# A nanobody on a carboxypeptidase-like regulatory domain

The binder covers a patch of largely hydrophobic strands and their adjoining polar loops. That surface belongs to a carboxypeptidase-like regulatory domain-containing protein from Fulvivirga, and the binder is a nanobody.

Target sequence: MISSFAVSHKNSYPKAADLSDGSRICLAKTEFMSISGIVISGNGIPLGHASILSPDHDQVTSTSLTGQFSITAPVNGLLEVSCQGHKTMTVTINHSSFLLIMLQPDGL

Starting nanobody: EVQLQASGGGLVQAGGSLRLSCAASRSSFSENIMGWYRQAPGKQRELVASITSNGNTMYPDSVKGRFAISRDNAENTVYLQMNSLKPEDTAVYYCNTIDPSFDQFWGQGTQVTVSS

A model of the two together, with the target as the first chain:
């Protein structure tokens, strides 16, 4: 049996022609990763119930009471992070699997 | 188990520079977020720099452009270069690390005093 080409990777694909596996159309592949992190205010206090959105993957999650989150998103995608009382921030993932995100208060 | 040793603090004139270092022992921190915080008397502790495992940095506006964090994974060391220091930068500076399991470890502080 051939060893399948080690295609043991999920290549997300969206690929074209051959969903069963391995063949194909020439599409740009989107690689995804699991990202975890913590959201804090500028004074270092963790922010619970902050919203984390991956707009390119249509995924959303929220932080725990200790500011922690986990989300699946494209490796070069963006996260939109918002929390009541703080300015919304867009963060570039840039292949980082573990992030610290600091939000600035709204200025009131 | 992780131990962080911060050093490099001291007295410096306004406009001067200091370089802090923080060495970790007993554990690789190559996957960790490293950070520098400061706390002045009567004030809340605040983050002044952070760096991810792949080198992404973040700074609050109060120090952006003046402070630079860097890391040397082979030496398990993180640095904070502080330039154009102001009296308002006077504080005890702490390094910390956060691993991917969200466990935090803190170093002992090092005093930075900026005189006019």
């Amino acid at each position: 049996m051939i060893s399948s080409f080690a295609v043991s990777h999920k290549n997300s694909y969206p690929k074209a022609a051959d969903l069963s596996d391995g063949s194909r159309i020439c599409l740009a592949k989107t690689e995804f990763m699991s990202i975890s992190g913590i959201v804090i205010s500028g004074n270092g206090i963790p922010l619970g119930h902050a919203s984390i959105l991956s707009p390119d993957h249509d995924q959303v999650t929220s932080t725990s009471l200790t500011g922690q989150f986990s989300i699946t998103a494209p490796v070069n995608g963006l996260l939109e992070v918002s929390c009541q009382g703080h300015k919304t921030m867009t963060v570039t993932i840039n292949h980082s699997s573990f992030l610290l995100i600091m939000l600035q208060p709204d200025g009131l | 188990e992780v131990q962080l040793q911060a050093s490099g603090g001291g007295l410096v004139q306004a406009g001067g520079s200091l370089r802090l270092s923080c060495a970790a022992s007993r554990s690789s921190f190559s996957e960790n977020i490293m950070g520098w915080y400061r706390q002045a008397p009567g004030k809340q502790r605040e983050l002044v720099a952070s760096i991810t495992s792949n080198g992404n940095t973040m700074y609050p506006d109060s120090v952006k452009g003046r402070f630079a964090i860097s890391r040397d994974n082979a030496e398990n060391t993180v640095y904070l270069q502080m330039n154009s220091l102001k009296p308002e930068d006077t504080a005890v500076y702490y390094c910390n690390t956060i691993d991917p399991s969200f466990d935090q470890f803190w170093g002992q502080g090092t005093q930075v005093t900026v005189s006019s």

All structures and effects on binding here are computed predictions, not measurements. Numbering runs sequentially along each chain rather than following an antibody scheme. Substitutions are always in the binder, and each trial is compared with the parent, the best design so far.

## Trial 1: Ile98Trp

Binder Ile98, in CDR3, rests against target Phe98. Is Ile98Trp favourable or unfavourable for binding?

It is predicted to be favourable, and the variant becomes the parent. Tryptophan keeps target Phe98 and also reaches Ile38, while binder Leu47 gains contact with target Leu100. The broad ring probably covers this hydrophobic patch more fully.

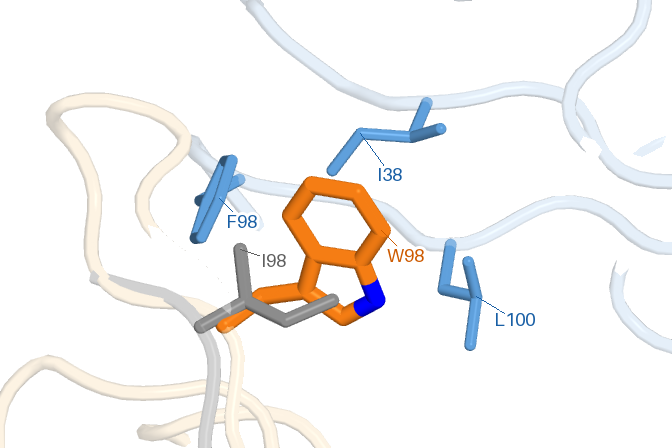
Ile98Trp beside target Ile38, Phe98 and Leu100, with the old side chain gray, the new one orange and target residues blue. Here and below, any dashes link polar atoms that lie close in one sampled model; the text counts only contacts that most of the models share.

## Trial 2: Ile33Asp + Phe102Gln

Binder Ile33, in CDR1, touches target Phe98, Leu99 and Leu100; binder Phe102, in CDR3, lies against target Gly37, Ile38, Gln68 and Phe98. Does Ile33Asp + Phe102Gln make the binder less effective?

Yes, far less in the prediction, and no reliable pose emerges. Both substitutions put polar groups against greasy surface, so either could be responsible.

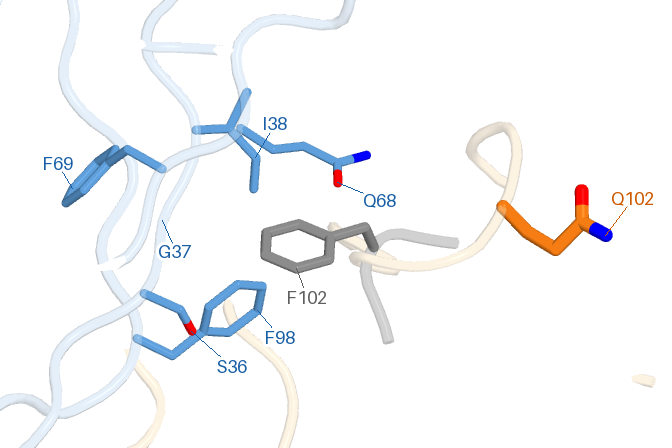
Phe102Gln overlaid on the parent's pose, near target Gly37, Ile38, Gln68 and Phe98.

## Trial 3: Asn54Leu + Asp99Val

Binder Asn54, in CDR2, hydrogen-bonds to target Ser96 and the backbone of Asn94 and His95. Binder Asp99 only grazes target Phe98. How does Asn54Leu + Asp99Val bind compared with the parent?

It is predicted to bind more weakly. Leu54 merely rests on target His95, and Val99 stays peripheral. Losing the hydrogen bonds to the loop is the likelier cause, though it is not tested alone.

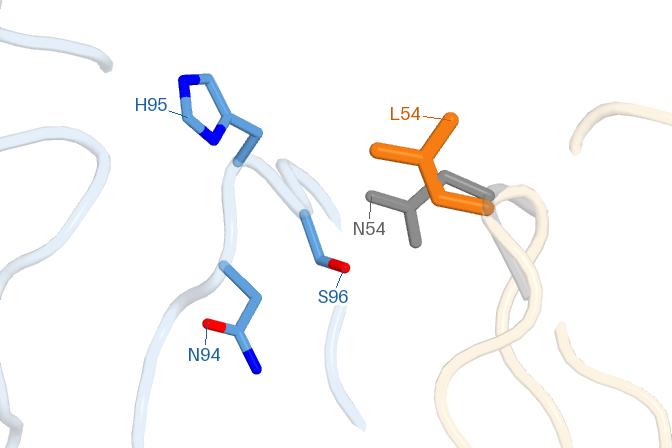
Asn54Leu beside target Asn94, His95 and Ser96.

## Trial 4: Ser30Asp

Binder Ser30, in CDR1, makes no lasting contact with the target. Will the target be bound less tightly after Ser30Asp?

No, about equally tightly by prediction, so the parent stays. Aspartate also sits clear of the target, which probably explains the tolerance. Binder Leu47 loses contact with target Ile40 and Leu100 at no evident cost.

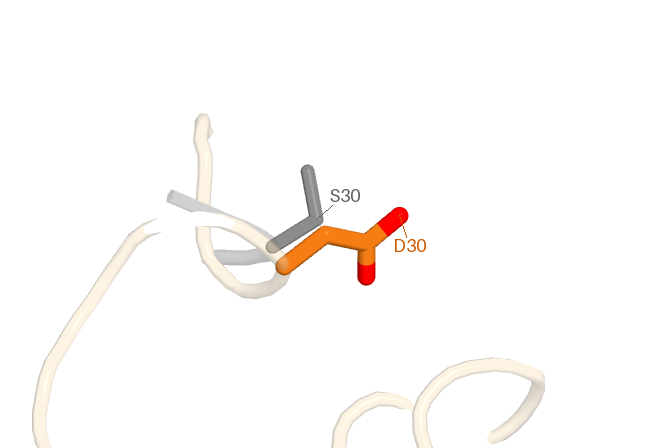
Ser30Asp, with no target residue close enough to draw.

## Trial 5: Ile33Val + Asp99Ser

Binder Ile33 sits on target Phe98, Leu99 and Leu100, while binder Asp99 skims target Phe98. What effect is expected from Ile33Val + Asp99Ser?

It is expected to enhance binding, and both substitutions are carried forward. Both positions keep the same partners, so the contacts do not explain the gain. Valine may fit more comfortably, or removing a charge near the target's aromatic ring may help.

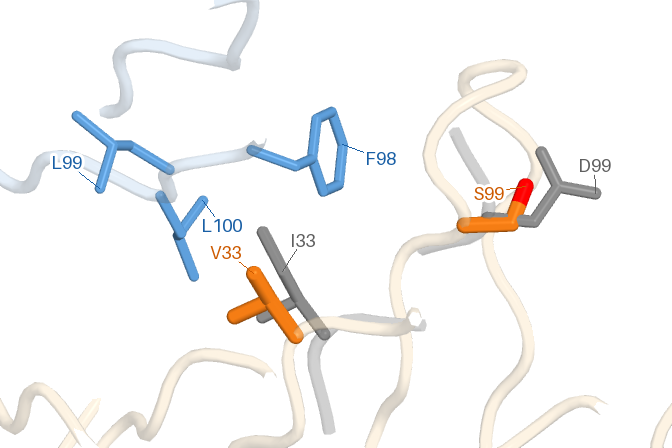
Ile33Val + Asp99Ser near target Phe98, Leu99 and Leu100.

## Trial 6: Asn56Gln + Phe102Tyr

Binder Asn56, in CDR2, touches target Asn94 and hydrogen-bonds to Ser96 and the Ile93 backbone. Binder Phe102 covers target Gly37, Ile38, Gln68 and Phe98. Does Asn56Gln + Phe102Tyr help or hinder binding?

It is predicted to hinder it. Gln56 shifts its backbone bond to target Thr92, and Tyr102 keeps the ring's contacts while bonding to the target's Phe69 backbone. Binder Asn54 loses its bond to target His95. A new hydrogen bond may not repay the cost of taking a polar group out of water.

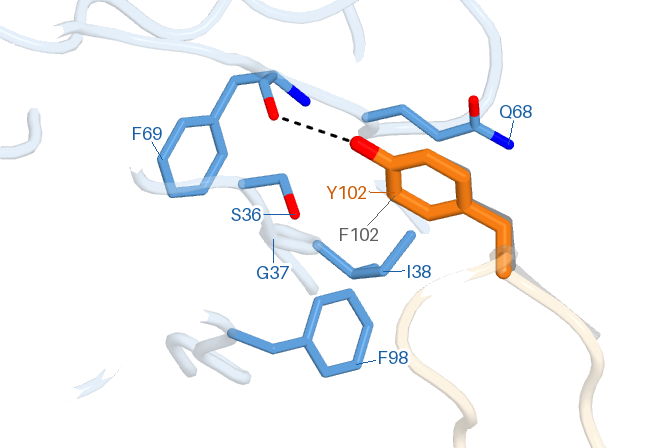
Phe102Tyr among target Ile38, Gln68, Phe69 and Phe98.

## Trial 7: Ser50Arg + Met58Ile + Phe102Gln

In CDR2, binder Ser50 brushes target Leu100, and binder Met58 lies on target Met89, Ile101 and Met102. Binder Phe102 sits by target Ile38 and Phe98. Does Ser50Arg + Met58Ile + Phe102Gln weaken the binder?

Yes, predicted binding falls sharply, with no dependable pose. Losing the aromatic ring and placing a bulky charge beside target Leu100 are both plausible causes.

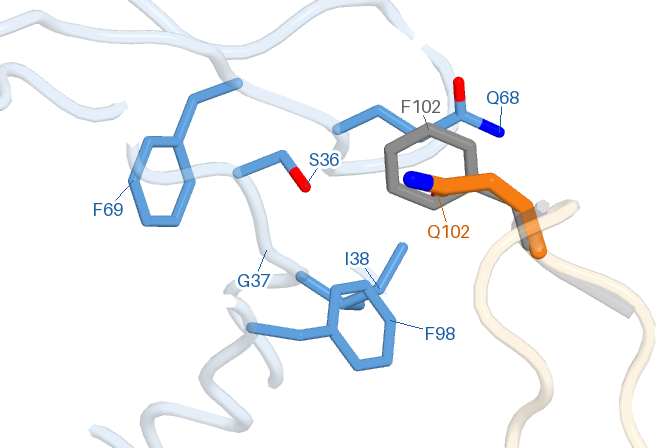
Phe102Gln superimposed on the parent's pose, beside target Ile38, Gln68 and Phe98.

## Trial 8: Thr52Tyr

Binder Thr52, in CDR2, touches and hydrogen-bonds to target Ser96. How does the Thr52Tyr variant compare with the parent?

It is modelled to bind far more weakly. Tyrosine leaves target Ser96 for Leu99 and the Leu100 backbone, while binder Val33 and Asn54 both lose contacts. The ring is probably too large and displaces its neighbours.

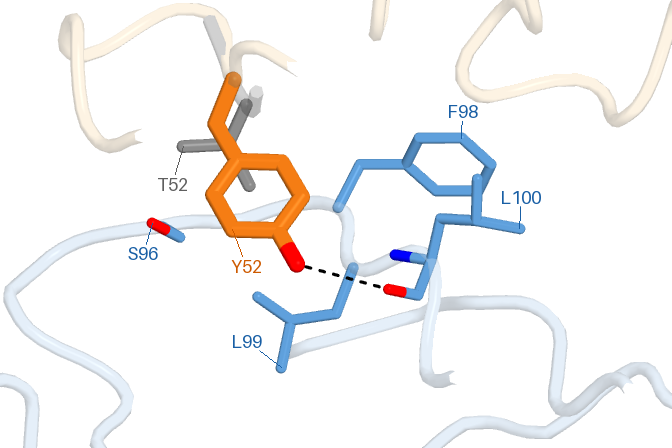
Thr52Tyr near target Ser96, Leu99 and Leu100.

## Trial 9: Thr52Asp + Asn54Thr + Met58Gln

Binder Thr52 and Asn54 both bond to target Ser96, with Asn54 also holding the loop's backbone. Binder Met58 rests on target Met89, Ile101 and Met102. Will Thr52Asp + Asn54Thr + Met58Gln loosen the grip?

No, it is predicted to tighten it, and this variant becomes the parent. Asp52 keeps the bond to target Ser96. Thr54 nestles against target Asn94, His95 and Ser96, hydrogen-bonding with Asn94. Gln58 bonds to the backbone of target Leu100 and Met102, and binder Asn56 trades target Ser96 for the Thr92 backbone. Satisfying exposed backbone groups may explain the gain, but no single substitution can be credited.

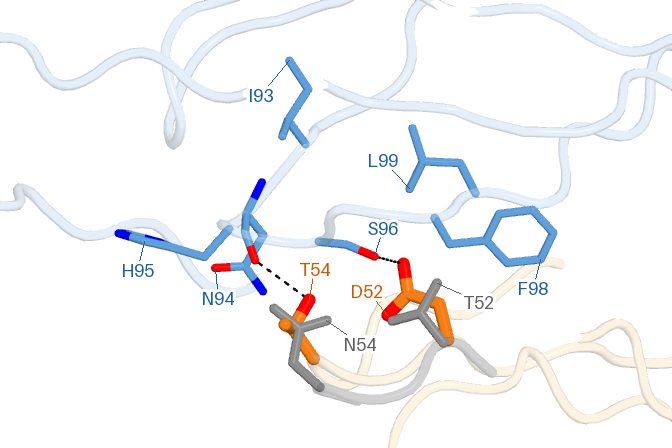
Thr52Asp + Asn54Thr beside target Asn94, His95 and Ser96.

## Trial 10: Asn56Thr + Phe102Arg

Binder Asn56 now bonds to target Asn94 and the backbone of Thr92 and Ile93. Binder Phe102 still covers target Ile38 and Phe98. What should Asn56Thr + Phe102Arg do to binding?

It is expected to diminish binding greatly, and the pose becomes uncertain. Threonine may be too short to replace the amide, while arginine brings charge to a hydrophobic site.

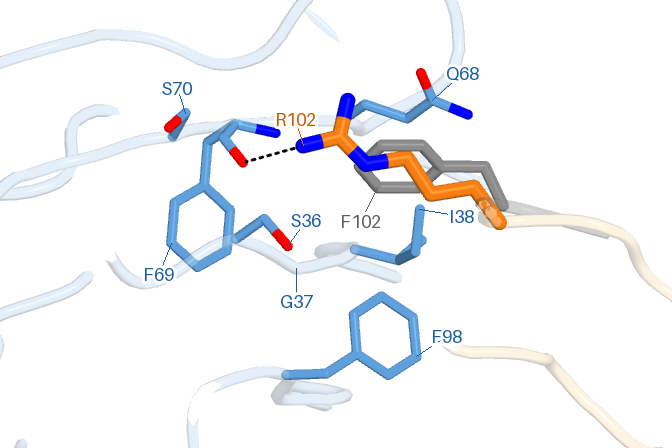
Phe102Arg near target Ile38, Gln68 and Phe98.

## Trial 11: Val33Ile

Binder Val33 meets target Phe98, Leu99 and Leu100. Is Val33Ile favourable or unfavourable?

The prediction is strongly unfavourable. Isoleucine touches the same residues, but binder Thr54 loses its bonds to target Asn94, and binder Asn56 its bond to target Thr92. Earlier parents accommodated isoleucine, so the extra bulk may particularly disturb the remodelled CDR2.

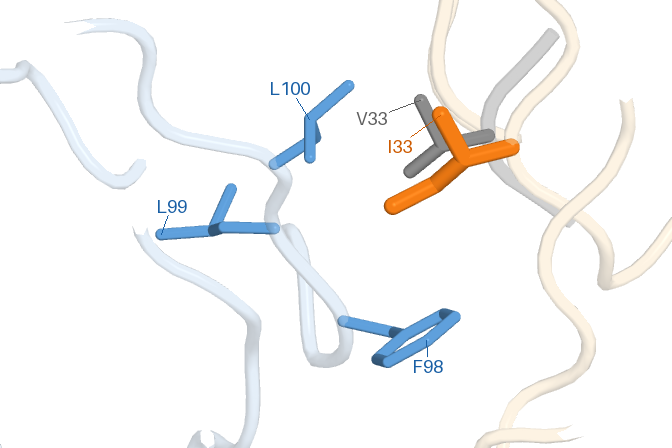
Val33Ile against target Phe98, Leu99 and Leu100.

## Trial 12: Ser50Tyr + Trp98Tyr

Binder Ser50 lightly touches target Leu100, and binder Trp98 spans target Ile38, Phe98 and Leu100. Does Ser50Tyr + Trp98Tyr make the binder less effective?

Yes, much less according to the prediction. Tyr50 presses on target Leu100, Tyr98 no longer reaches it, and CDR2 loses bonds to target Thr92 and Asn94. Crowding at binder position 50 or the smaller ring at 98 could be responsible.

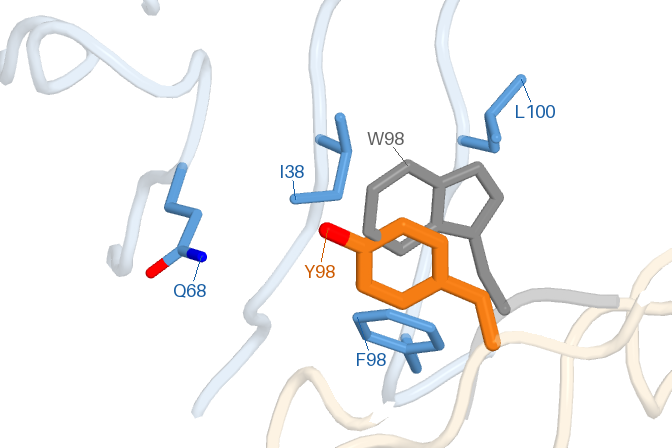
Trp98Tyr near target Ile38, Phe98 and Leu100.

## Trial 13: Thr54Tyr + Asn56Ser

Binder Thr54 and Asn56 hydrogen-bond along the target from Thr92 to Asn94. How does Thr54Tyr + Asn56Ser bind relative to the parent?

It is predicted to bind much more weakly. Tyr54 lies on target Asn94, His95 and Ser96 without hydrogen bonds, and Ser56 hardly reaches target Asn94. Packing alone seems a poor replacement on this polar stretch.

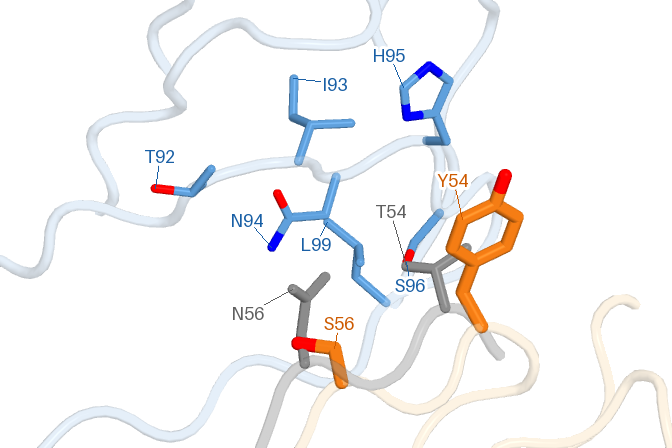
Thr54Tyr + Asn56Ser along target Thr92 to Ser96.

## Trial 14: Val33Ala

Binder Val33 sits against target Phe98, Leu99 and Leu100. Will the target be held less tightly after Val33Ala?

Yes, far less tightly in the model. Alanine loses target Leu99, and CDR2 loses bonds to target Ile93 and Asn94. With isoleucine also disfavoured in this parent, the site appears to need a close match in size.

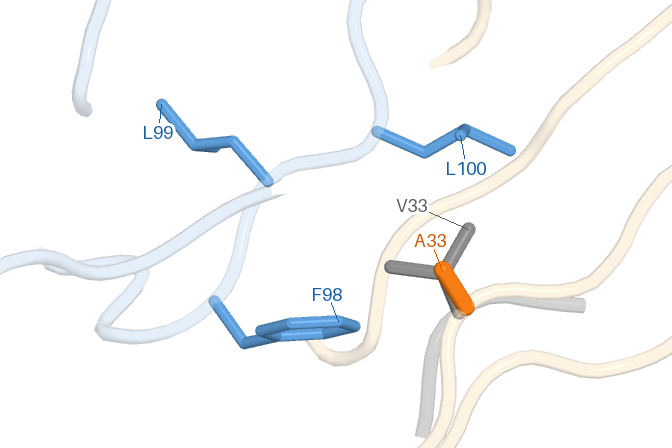
Val33Ala beside target Phe98, Leu99 and Leu100.

## Trial 15: Ser50Gln + Phe102His

Binder Ser50 grazes target Leu100; binder Phe102 contacts target Gly37, Ile38, Gln68 and Phe98. What is the expected effect of Ser50Gln + Phe102His?

Binding is expected to drop steeply. Gln50 bonds to the target's Leu100 backbone, and His102 bonds to target Gln68 but leaves Gly37. CDR2 loses bonds to target Thr92 and Asn94, suggesting that the new contacts come at the price of a shifted fit.

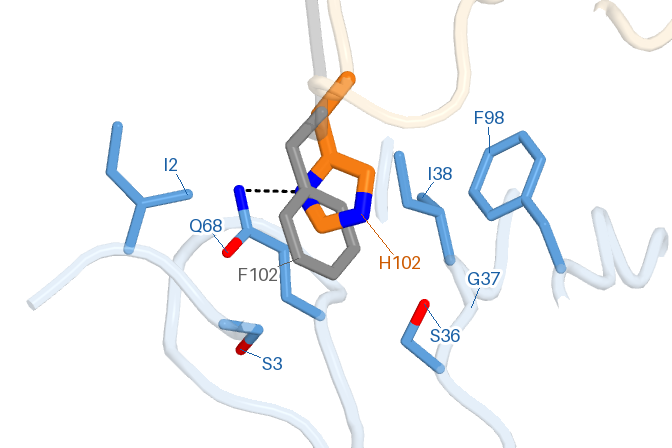
Phe102His among target Gly37, Ile38, Gln68 and Phe98.

## Trial 16: Ser99Arg + Phe102Met

Binder Ser99 skims target Phe98, while binder Phe102 rests on it and on target Gly37, Ile38 and Gln68. Does Ser99Arg + Phe102Met help or hinder?

It is predicted to hinder binding severely. Arg99 remains peripheral, and Met102 keeps the ring's partners and adds target Ser36, yet CDR2 bonds are lost. The local contacts give no clear explanation, though a flexible chain may anchor less well than a ring.

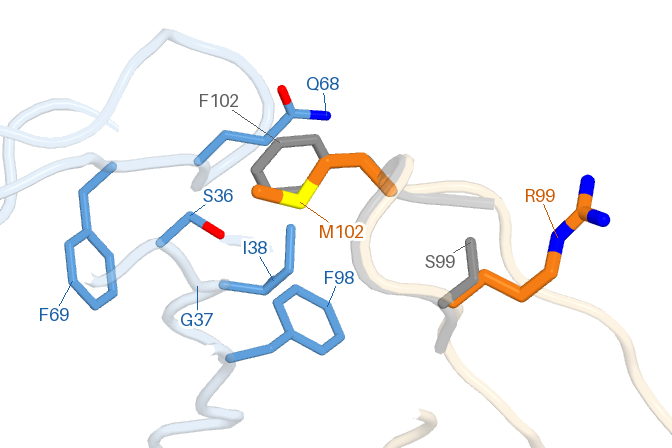
Ser99Arg + Phe102Met near target Ser36, Ile38 and Phe98.

## Trial 17: Ser53Thr + Asn56Gln + Pro100Glu

Binder Ser53 brushes target Ser96, binder Asn56 bonds to target Thr92, Ile93 and Asn94, and binder Pro100 leans on target Phe98. Does Ser53Thr + Asn56Gln + Pro100Glu weaken the binder?

Yes, greatly in the prediction. Thr53 makes no stable contact, and Gln56 loses the hydrogen bonds. Glu100 keeps target Phe98 and bonds to Ser97, which apparently cannot offset a misplaced amide or the loss of proline's rigidity.

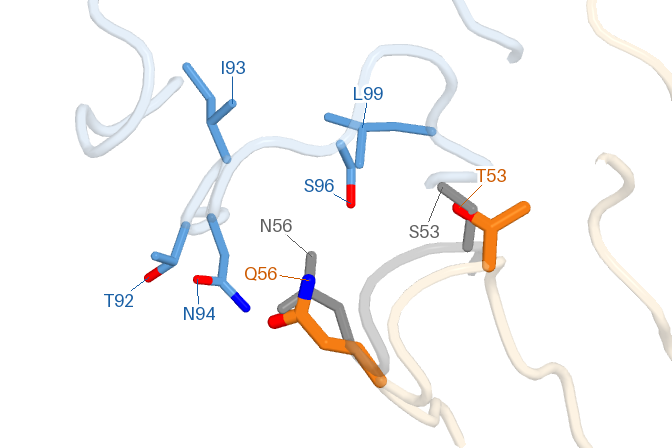
Ser53Thr + Asn56Gln near target Thr92, Ile93, Asn94 and Ser96.

## Trial 18: Val33Gly + Tyr59Met + Phe102Ile

Binder Val33 and Phe102 both contact target Phe98 and nearby residues, while binder Tyr59 just reaches target Met102. How does Val33Gly + Tyr59Met + Phe102Ile compare with the parent?

Predicted binding is far weaker, and no trustworthy pose is found. Since alanine is already disfavoured at binder position 33, glycine may be enough to explain this, though the other substitutions could contribute.

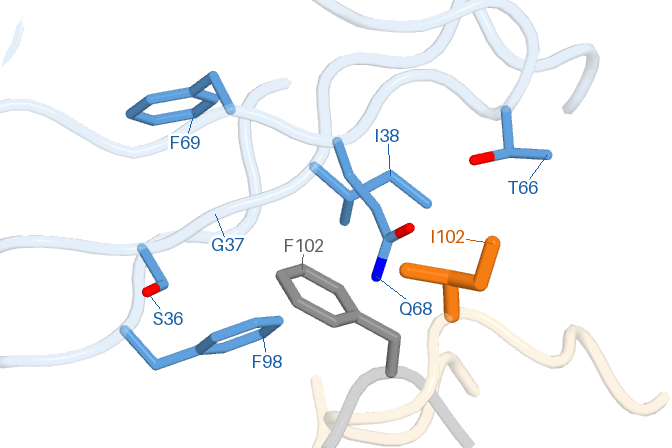
Phe102Ile near target Gly37, Ile38, Gln68 and Phe98.

## Trial 19: Ser50Lys + Ser53Leu + Pro100Val

Binder Ser50 and Ser53 lightly touch target Leu100 and Ser96 respectively, and binder Pro100 rests on target Phe98. Will Ser50Lys + Ser53Leu + Pro100Val loosen the grip?

Yes, it is predicted to be far looser. Leu53 and Val100 contact target Phe98. Lys50 bonds to the target's Leu100 backbone, while binder Gln58 loses that bond and its contact with target Ile101. Lysine may be displacing a useful neighbour.

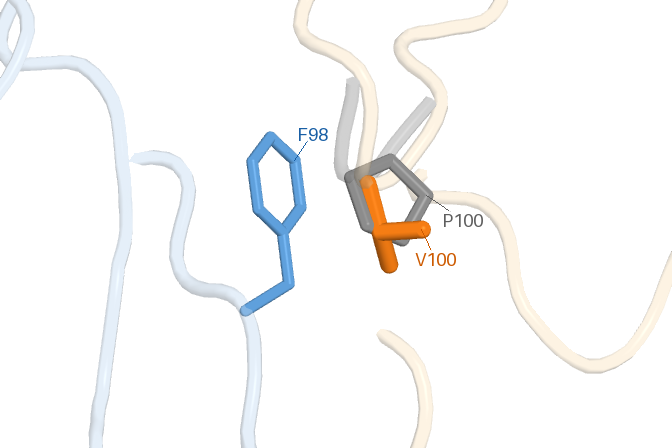
Pro100Val beside target Phe98.

## What this target wants

The best design comes from trial 9 and carries Ile33Val + Thr52Asp + Asn54Thr + Met58Gln + Ile98Trp + Asp99Ser. It is predicted to bind far better than the start, with a confidently modelled interface.

Final nanobody: EVQLQASGGGLVQAGGSLRLSCAASRSSFSENVMGWYRQAPGKQRELVASIDSTGNTQYPDSVKGRFAISRDNAENTVYLQMNSLKPEDTAVYYCNTWSPSFDQFWGQGTQVTVSS

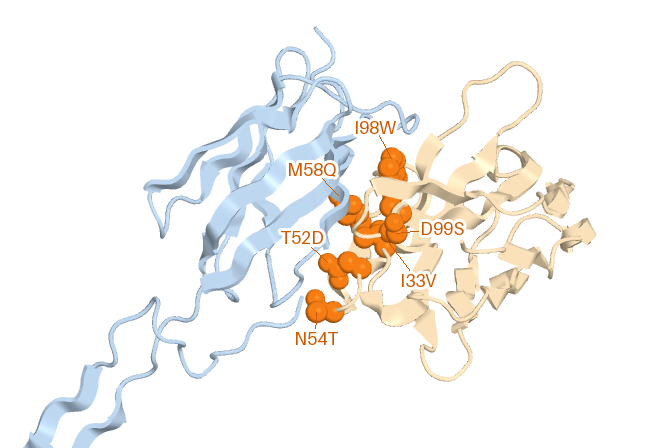
The final complex, with the target pale blue, the binder pale orange and side chains that differ from the start as orange spheres.

The predictions favour well-fitted hydrophobic cover over target Ile38, Phe98 and Leu100. In the binder, that means valine at 33, tryptophan at 98, proline at 100 and phenylalanine at 102, with framework Leu47 and Pro60 resting on target Met102. Every variant replacing binder Phe102 fares worse, although each carries other substitutions too.

Along target Thr92 to Ser96, the predictions favour compact hydrogen-bonding side chains: binder Asp52, Thr54 and Asn56. Binder Gln58 extends this network to the backbone of target Leu100 and Met102.

They argue against a bulky ring at binder position 52 and a larger or smaller residue at 33. Less certainly, they disfavour enlarging binder Ser50, replacing Asn56, or putting charge or polarity at 102. A new contact is seldom favoured when it costs CDR2 its hydrogen bonds to the target.